Q: The target is mitochondrial fission process protein 1 from Perkinsus olseni, possibly just one domain of it: MFFHLGNKQDDSPIDLYRDTPVRLLGYANELGESFKYLITRPAYLTTYGVAIAYVFADTFDKTERAERRQQWKVALDTLGWQMLASVAVPGLVINRVVWATRKVMQQRQLTNKLLPTYLGLACIPLIVTPIDRTIDWFFDGTIRKQRDWPKSEPH

The starting design is a 69-residue minibinder: DPDELEEAEEEIMRQTTRAILTDTLRVLIEGIRNGDSPRDTLLAMLRVMFRRLDEALAAMDAAEAAANN

Where does it sit?

A: Its two helices lie against a helical site on the target. The target's Lys36, Tyr37 and Arg41 mark one end, followed by a largely hydrophobic surface running through Leu45, Phe56 and Phe60 to Trp72. All structures and outcomes here are a model's predictions, plausible but untested by experiment.

Q: What does the first trial, Leu53Lys in the binder's second helix, do?

A: It underperforms the starting design in silico and is dropped. Leu53 only grazes the target's Leu45 and Gly49, whereas lysine packs against Leu45. The closer contact probably fails to repay the cost of bringing a charge onto a nonpolar surface.

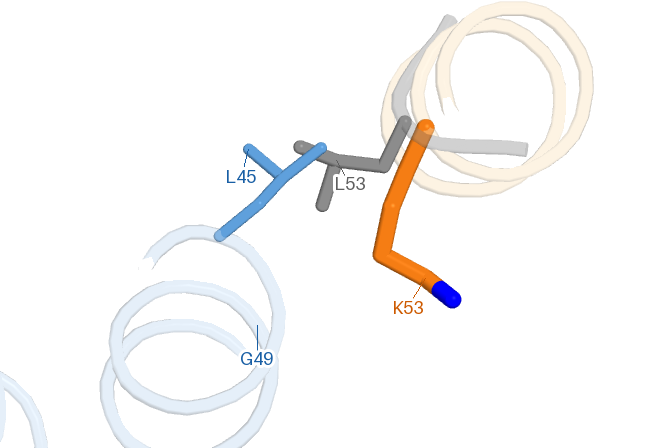
Leu53Lys beside the target's Leu45 and Gly49, with the old side chain gray, the new one orange and target residues blue. In every panel, a dashed line is a polar contact in that particular model; a bond that most other predictions lack is treated as absent in the text.

Q: What about Leu57Gln, one turn along?

A: This outperforms the start in silico and becomes the working design. Glutamine keeps leucine's contact with the target's Leu45 but gives up Pro42. Elsewhere, binder Glu6 and Met13 gain packing against the target's Tyr37 and Tyr48, binder Asp36 gains a backbone hydrogen bond to target Trp72, and binder Glu9 leaves target Arg41. A polar side chain may suit this edge of the hydrophobic surface.

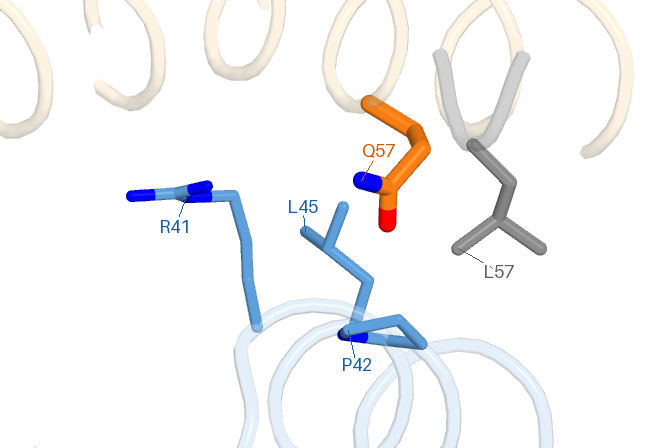
Leu57Gln with the target's Arg41, Pro42 and Leu45.

Q: And Glu10Asp, in the first helix?

A: In silico, it underperforms the working design. Glutamate brushes the target's Lys36 and Tyr37, while the shorter aspartate brushes only Lys36. The binder regains Glu9's packing but loses contacts with target Tyr48 and the hydrogen bond to target Trp72, suggesting a wider shift.

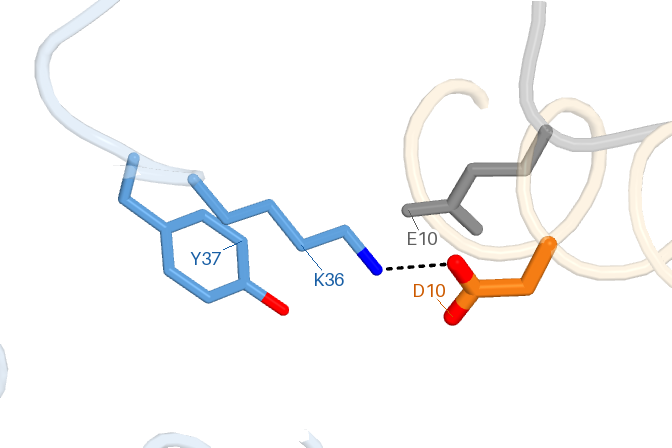
Glu10Asp with the target's Lys36 and Tyr37.

Q: How does Leu46Ser, in the second helix, fare?

A: The mutation underperforms in silico. Both residues pack against the target's Phe56, but serine offers the ring less nonpolar surface, which may matter among these neighbours. Binder Asp36 also loses its hydrogen bond.

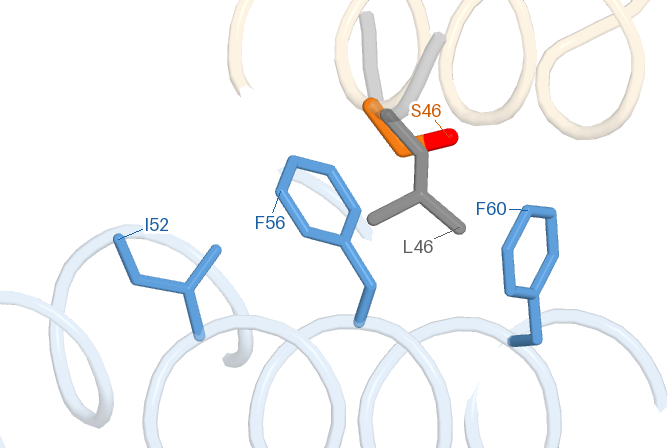
Leu46Ser with the target's Ile52, Phe56 and Phe60.

Q: What happens with Met60Glu, later in that helix?

A: It underperforms by a wide margin in silico. Methionine rests against the target's Arg41 and Leu45. Glutamate could in principle pair with that arginine, but it finds no stable contact, and the binder adopts a different pose.

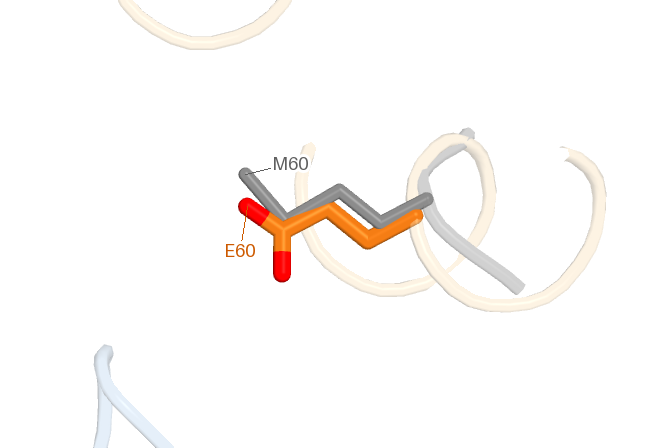
Met60Glu, with the earlier binder overlaid on the variant's pose and no target residue near enough to draw.

Q: What about Leu28Trp, Arg39Tyr and Met49Phe together?

A: They heavily underperform in silico, and the binder cannot be placed reliably. Beforehand, binder Leu28 meets the target's Trp72 and Leu76, binder Arg39 forms a salt bridge with target Glu64, and binder Met49 meets target Ile52 and Phe56. Three aromatic rings may crowd the interface, though none can be blamed individually.

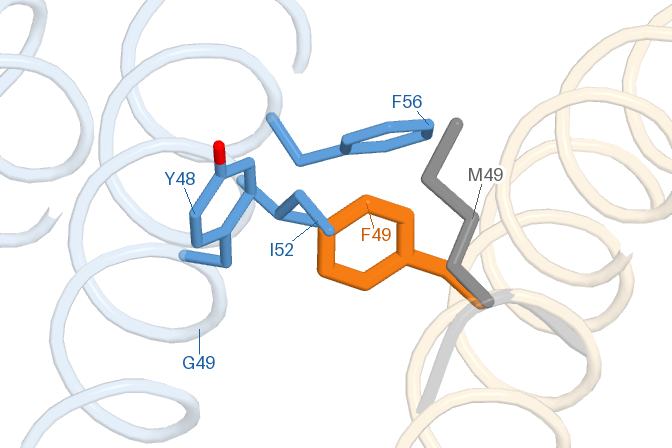
Met49Phe, overlaid on the earlier design's pose, with the target's Tyr48, Gly49, Ile52 and Phe56.

Q: And Met45Gln, in the second helix?

A: That trial underperforms in silico. Glutamine still lies against the target's Phe56, but an amide is probably a poorer partner for the ring than methionine. Binder Phe50 loses target Ile52, and new salt bridges to the target's Arg96 and Arg102 evidently do not compensate.

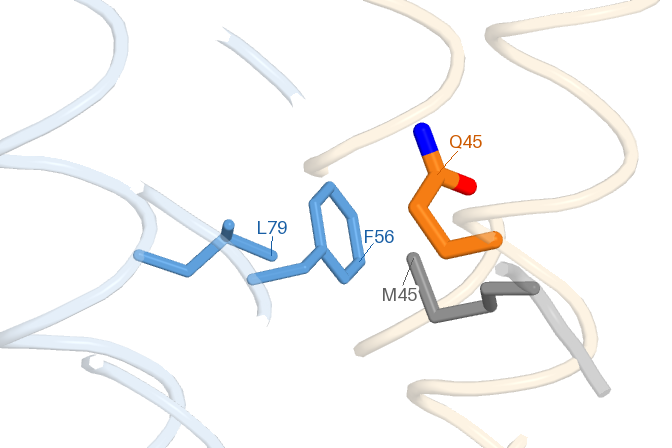
Met45Gln with the target's Phe56 and Leu79.

Q: What does Asp1Gly do at the binder's N-terminus?

A: It outperforms in silico and joins Leu57Gln in the working design. Neither residue makes a lasting contact with the target, so the contacts do not explain the gain.

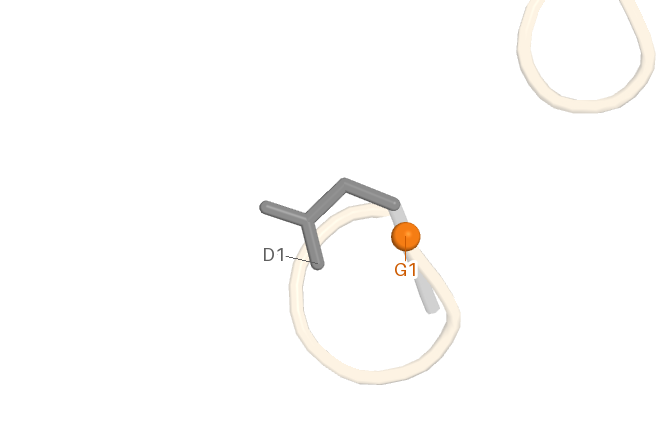
Asp1Gly, with no target residue near enough to draw.

Q: How about Thr17Leu, in the first helix?

A: The variant underperforms in silico. Neither side chain engages the target steadily, so the effect is probably indirect. Binder Glu9 and Glu10 pick up the target's Arg41, while binder Glu6, Met13 and Asp36 lose their respective contacts with target Tyr37, Tyr48 and Trp72.

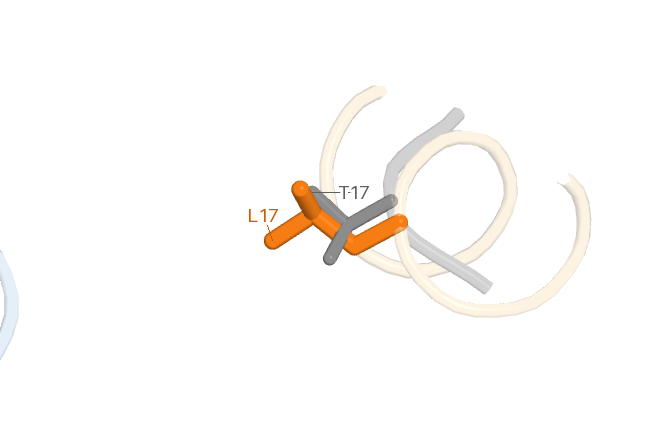
Thr17Leu, with no target residue close enough to show.

Q: What comes of combining Leu46His, Leu53Ser and Glu64Phe?

A: In silico, the combination greatly underperforms. Histidine maintains contact with the target's Phe56, but serine loses leucine's packing against target Tyr48, and phenylalanine gives up both packing and a salt bridge with target Arg41. Either loss could matter, and this trial does not separate the three mutations.

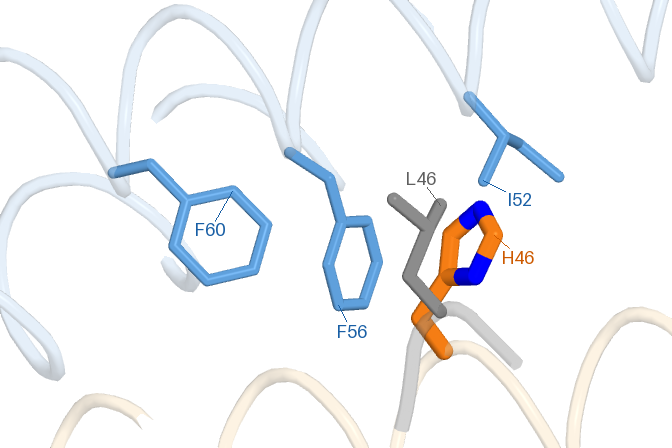
Leu46His with the target's Ile52, Phe56 and Phe60.

Q: What does Glu10Asp do now that the working design carries Gly1?

A: It underperforms in silico again, this time sharply. Here binder Glu10 forms a salt bridge with the target's Lys36, whereas aspartate pairs with target Arg41. Binder Glu6, Met13 and Asp36 lose the same contacts as with Thr17Leu. Keeping a charge does not guarantee keeping its partner.

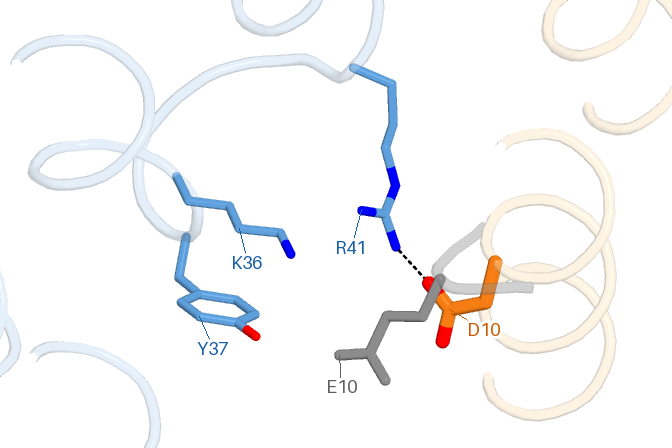
Glu10Asp with the target's Lys36, Tyr37 and Arg41.

Q: And Glu10Pro with Leu43Arg and Glu64Asp?

A: This set underperforms severely in silico. Proline loses the salt bridge to the target's Lys36 and may distort the first helix. Arginine only skims target Phe60, where leucine packs. Aspartate keeps the salt bridge to target Arg41 without glutamate's packing. Any of these could contribute.

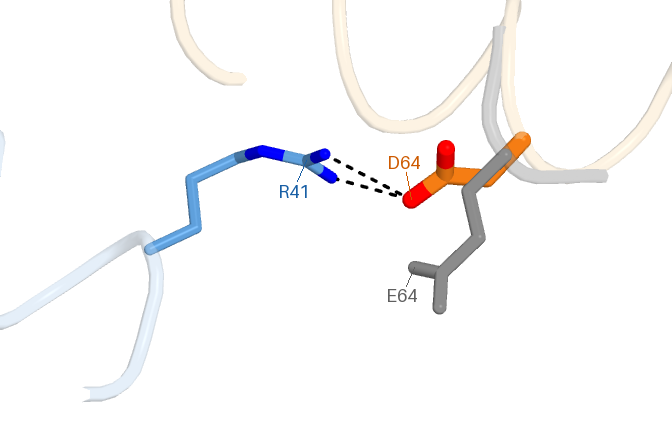
Glu64Asp with the target's Arg41.

Q: How does Met60Trp compare?

A: It comes out about level in silico and is not kept. Tryptophan packs against the target's Arg41 but loses Leu45. Binder Glu6 trades target Tyr37 for salt bridges to target Arg102 and Lys103, among other gains and losses that may cancel.

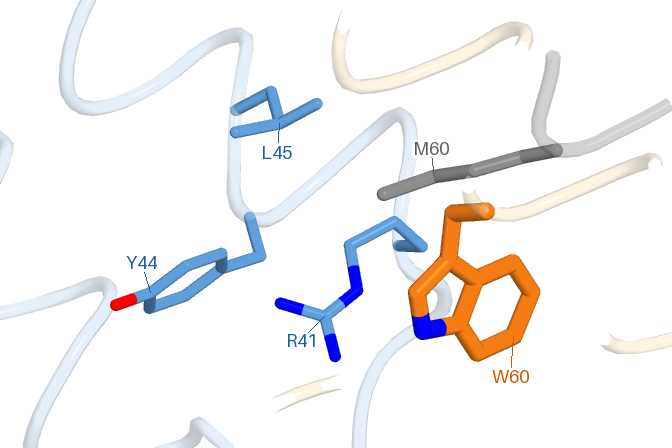
Met60Trp with the target's Arg41, Tyr44 and Leu45.

Q: What about Asp36Glu, in the loop between the binder's helices?

A: The longer residue underperforms in silico. The backbone hydrogen bond to the target's Trp72 gives way to a glancing contact, and packing against target Tyr48 and Ile52 thins. Aspartate may better support the loop shape that presents the backbone.

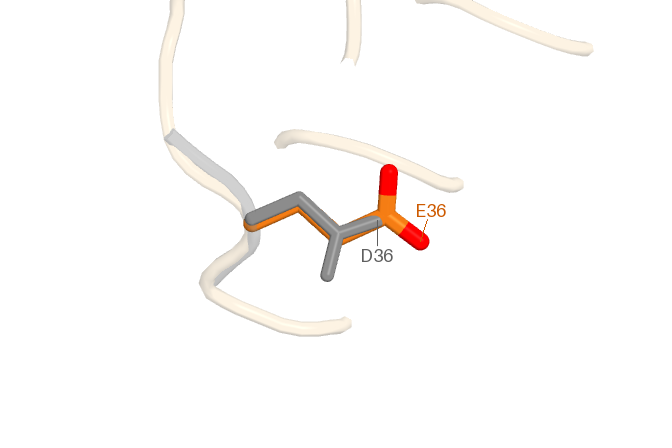
Asp36Glu, with no target residue near enough to draw.

Q: What if Glu10Asp comes with Leu25Val and Ile29Arg?

A: The trio roughly matches the working design in silico and is not carried forward. This time aspartate retains the salt bridge to the target's Lys36, which may explain why it is tolerated. Binder positions 25 and 29 have no persistent target contact before or after, so their role is unclear.

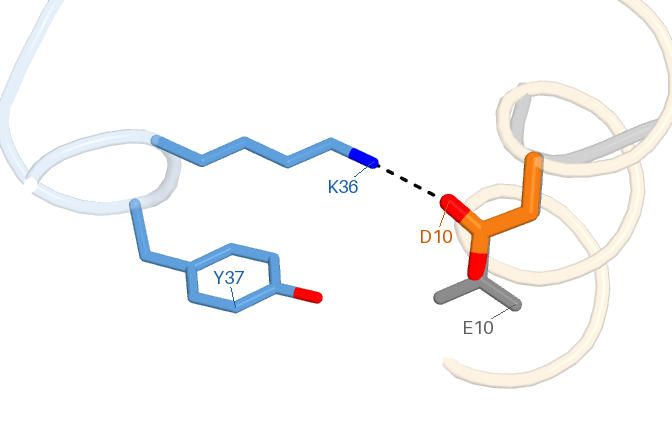
Glu10Asp beside the target's Lys36 and Tyr37.

Q: And Ala19Leu, Leu46Ser and Met49Ala?

A: Together they outperform in silico, and all three enter the working design. Binder position 19 stays off the target, Ser46 keeps contact with target Phe56, and Ala49 only grazes target Ile52 and Phe56, where methionine packs. Binder Ile32, Leu42 and Phe50 gain contacts with the target's Leu76, Thr63 and Ala53, respectively. Smaller side chains may let the helix settle closer. Since Leu46Ser alone underperforms in an earlier design, its effect seems to depend on context, and no single mutation earns the credit.

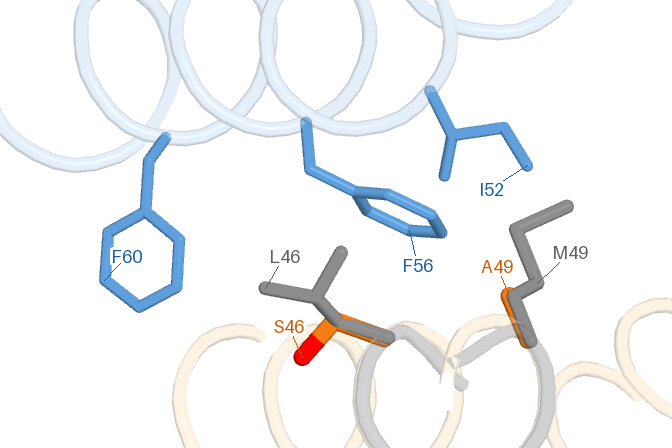
Leu46Ser and Met49Ala with the target's Ile52, Phe56 and Phe60.

Q: What does Leu28Gly do in the first helix?

A: It makes little difference in silico, so leucine stays. Glycine loses the target's Leu76 and scarcely reaches Trp72, and binder Asp36 loses its hydrogen bond. New polar contacts, from binder Glu6 to target Arg102 and from binder Glu10 to target Asn95 and Arg96, may offset this.

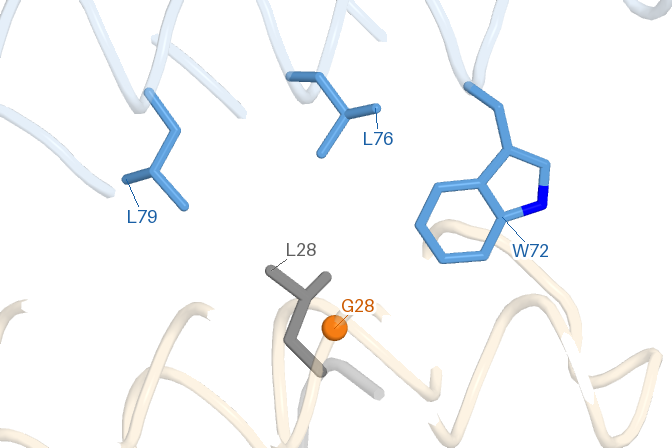
Leu28Gly with the target's Trp72, Leu76 and Leu79.

Q: How do Glu6Leu, Glu9Gln and Met60Asp fare?

A: They are about on par in silico and are not adopted. Leucine packs against the target's Tyr37 without glutamate's hydrogen bond. Binder positions 9, 61 and 64 lose their salt bridges to target Arg41, while the new Asp60 forms one, and binder Met13 and Ala56 take up target Leu45. So an acid at position 60 can be tolerated in this setting, despite the Met60Glu result.

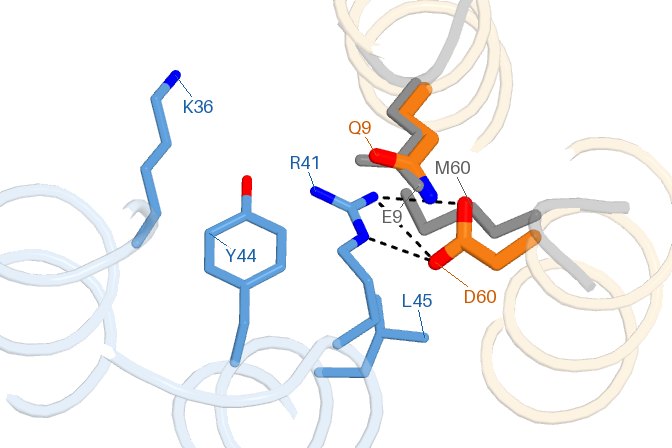
Met60Asp and Glu9Gln with the target's Lys36, Arg41, Tyr44 and Leu45.

Q: Which design is best overall?

A: The one carrying Asp1Gly, Ala19Leu, Leu46Ser, Met49Ala and Leu57Gln. It far outperforms the start in silico, with a confidently predicted interface: GPDELEEAEEEIMRQTTRLILTDTLRVLIEGIRNGDSPRDTLLAMSRVAFRRLDEAQAAMDAAEAAANN

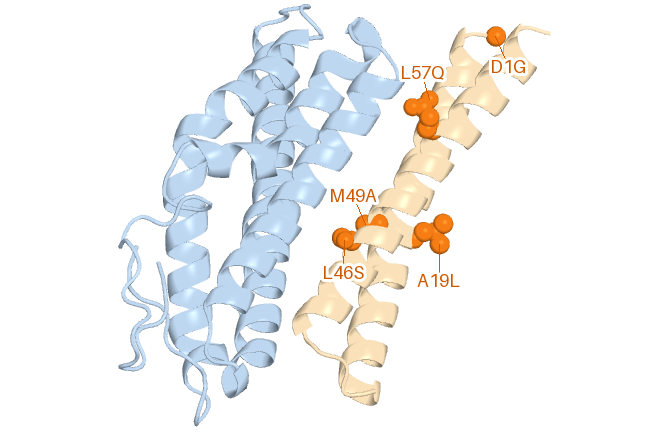
The whole final complex, with the target pale blue, the binder pale orange and side chains that differ from the start as orange spheres.

Q: What does this target want from a binder?

A: The predictions favor a hydrophobic centre. Binder Leu42, Leu43 and Met45 cover the surface around the target's Phe56 and Phe60, while binder Met13, Phe50 and Leu53 cover that around target Tyr48 and Ile52. Small residues at binder positions 46 and 49 are favored as a set with Leu19, and glutamine suits position 57.

At one end, binder Leu28, Ile32, Pro38 and Thr41 surround the target's Trp72, and binder Asp36 adds a backbone hydrogen bond, although that bond and Leu28 can be lost without clear cost when other contacts appear. At the other, acidic binder residues 9, 61 and 64 pair with target Arg41, binder Met60 packs against it, and binder Glu6 meets target Tyr37.

The predictions disfavor lysine at binder position 53, glutamine at 45, leucine at 17, glutamate at 36 or 60, aspartate alone at 10, and simultaneous aromatics at 28, 39 and 49. Side-chain length and surroundings appear to matter even when the charge stays the same.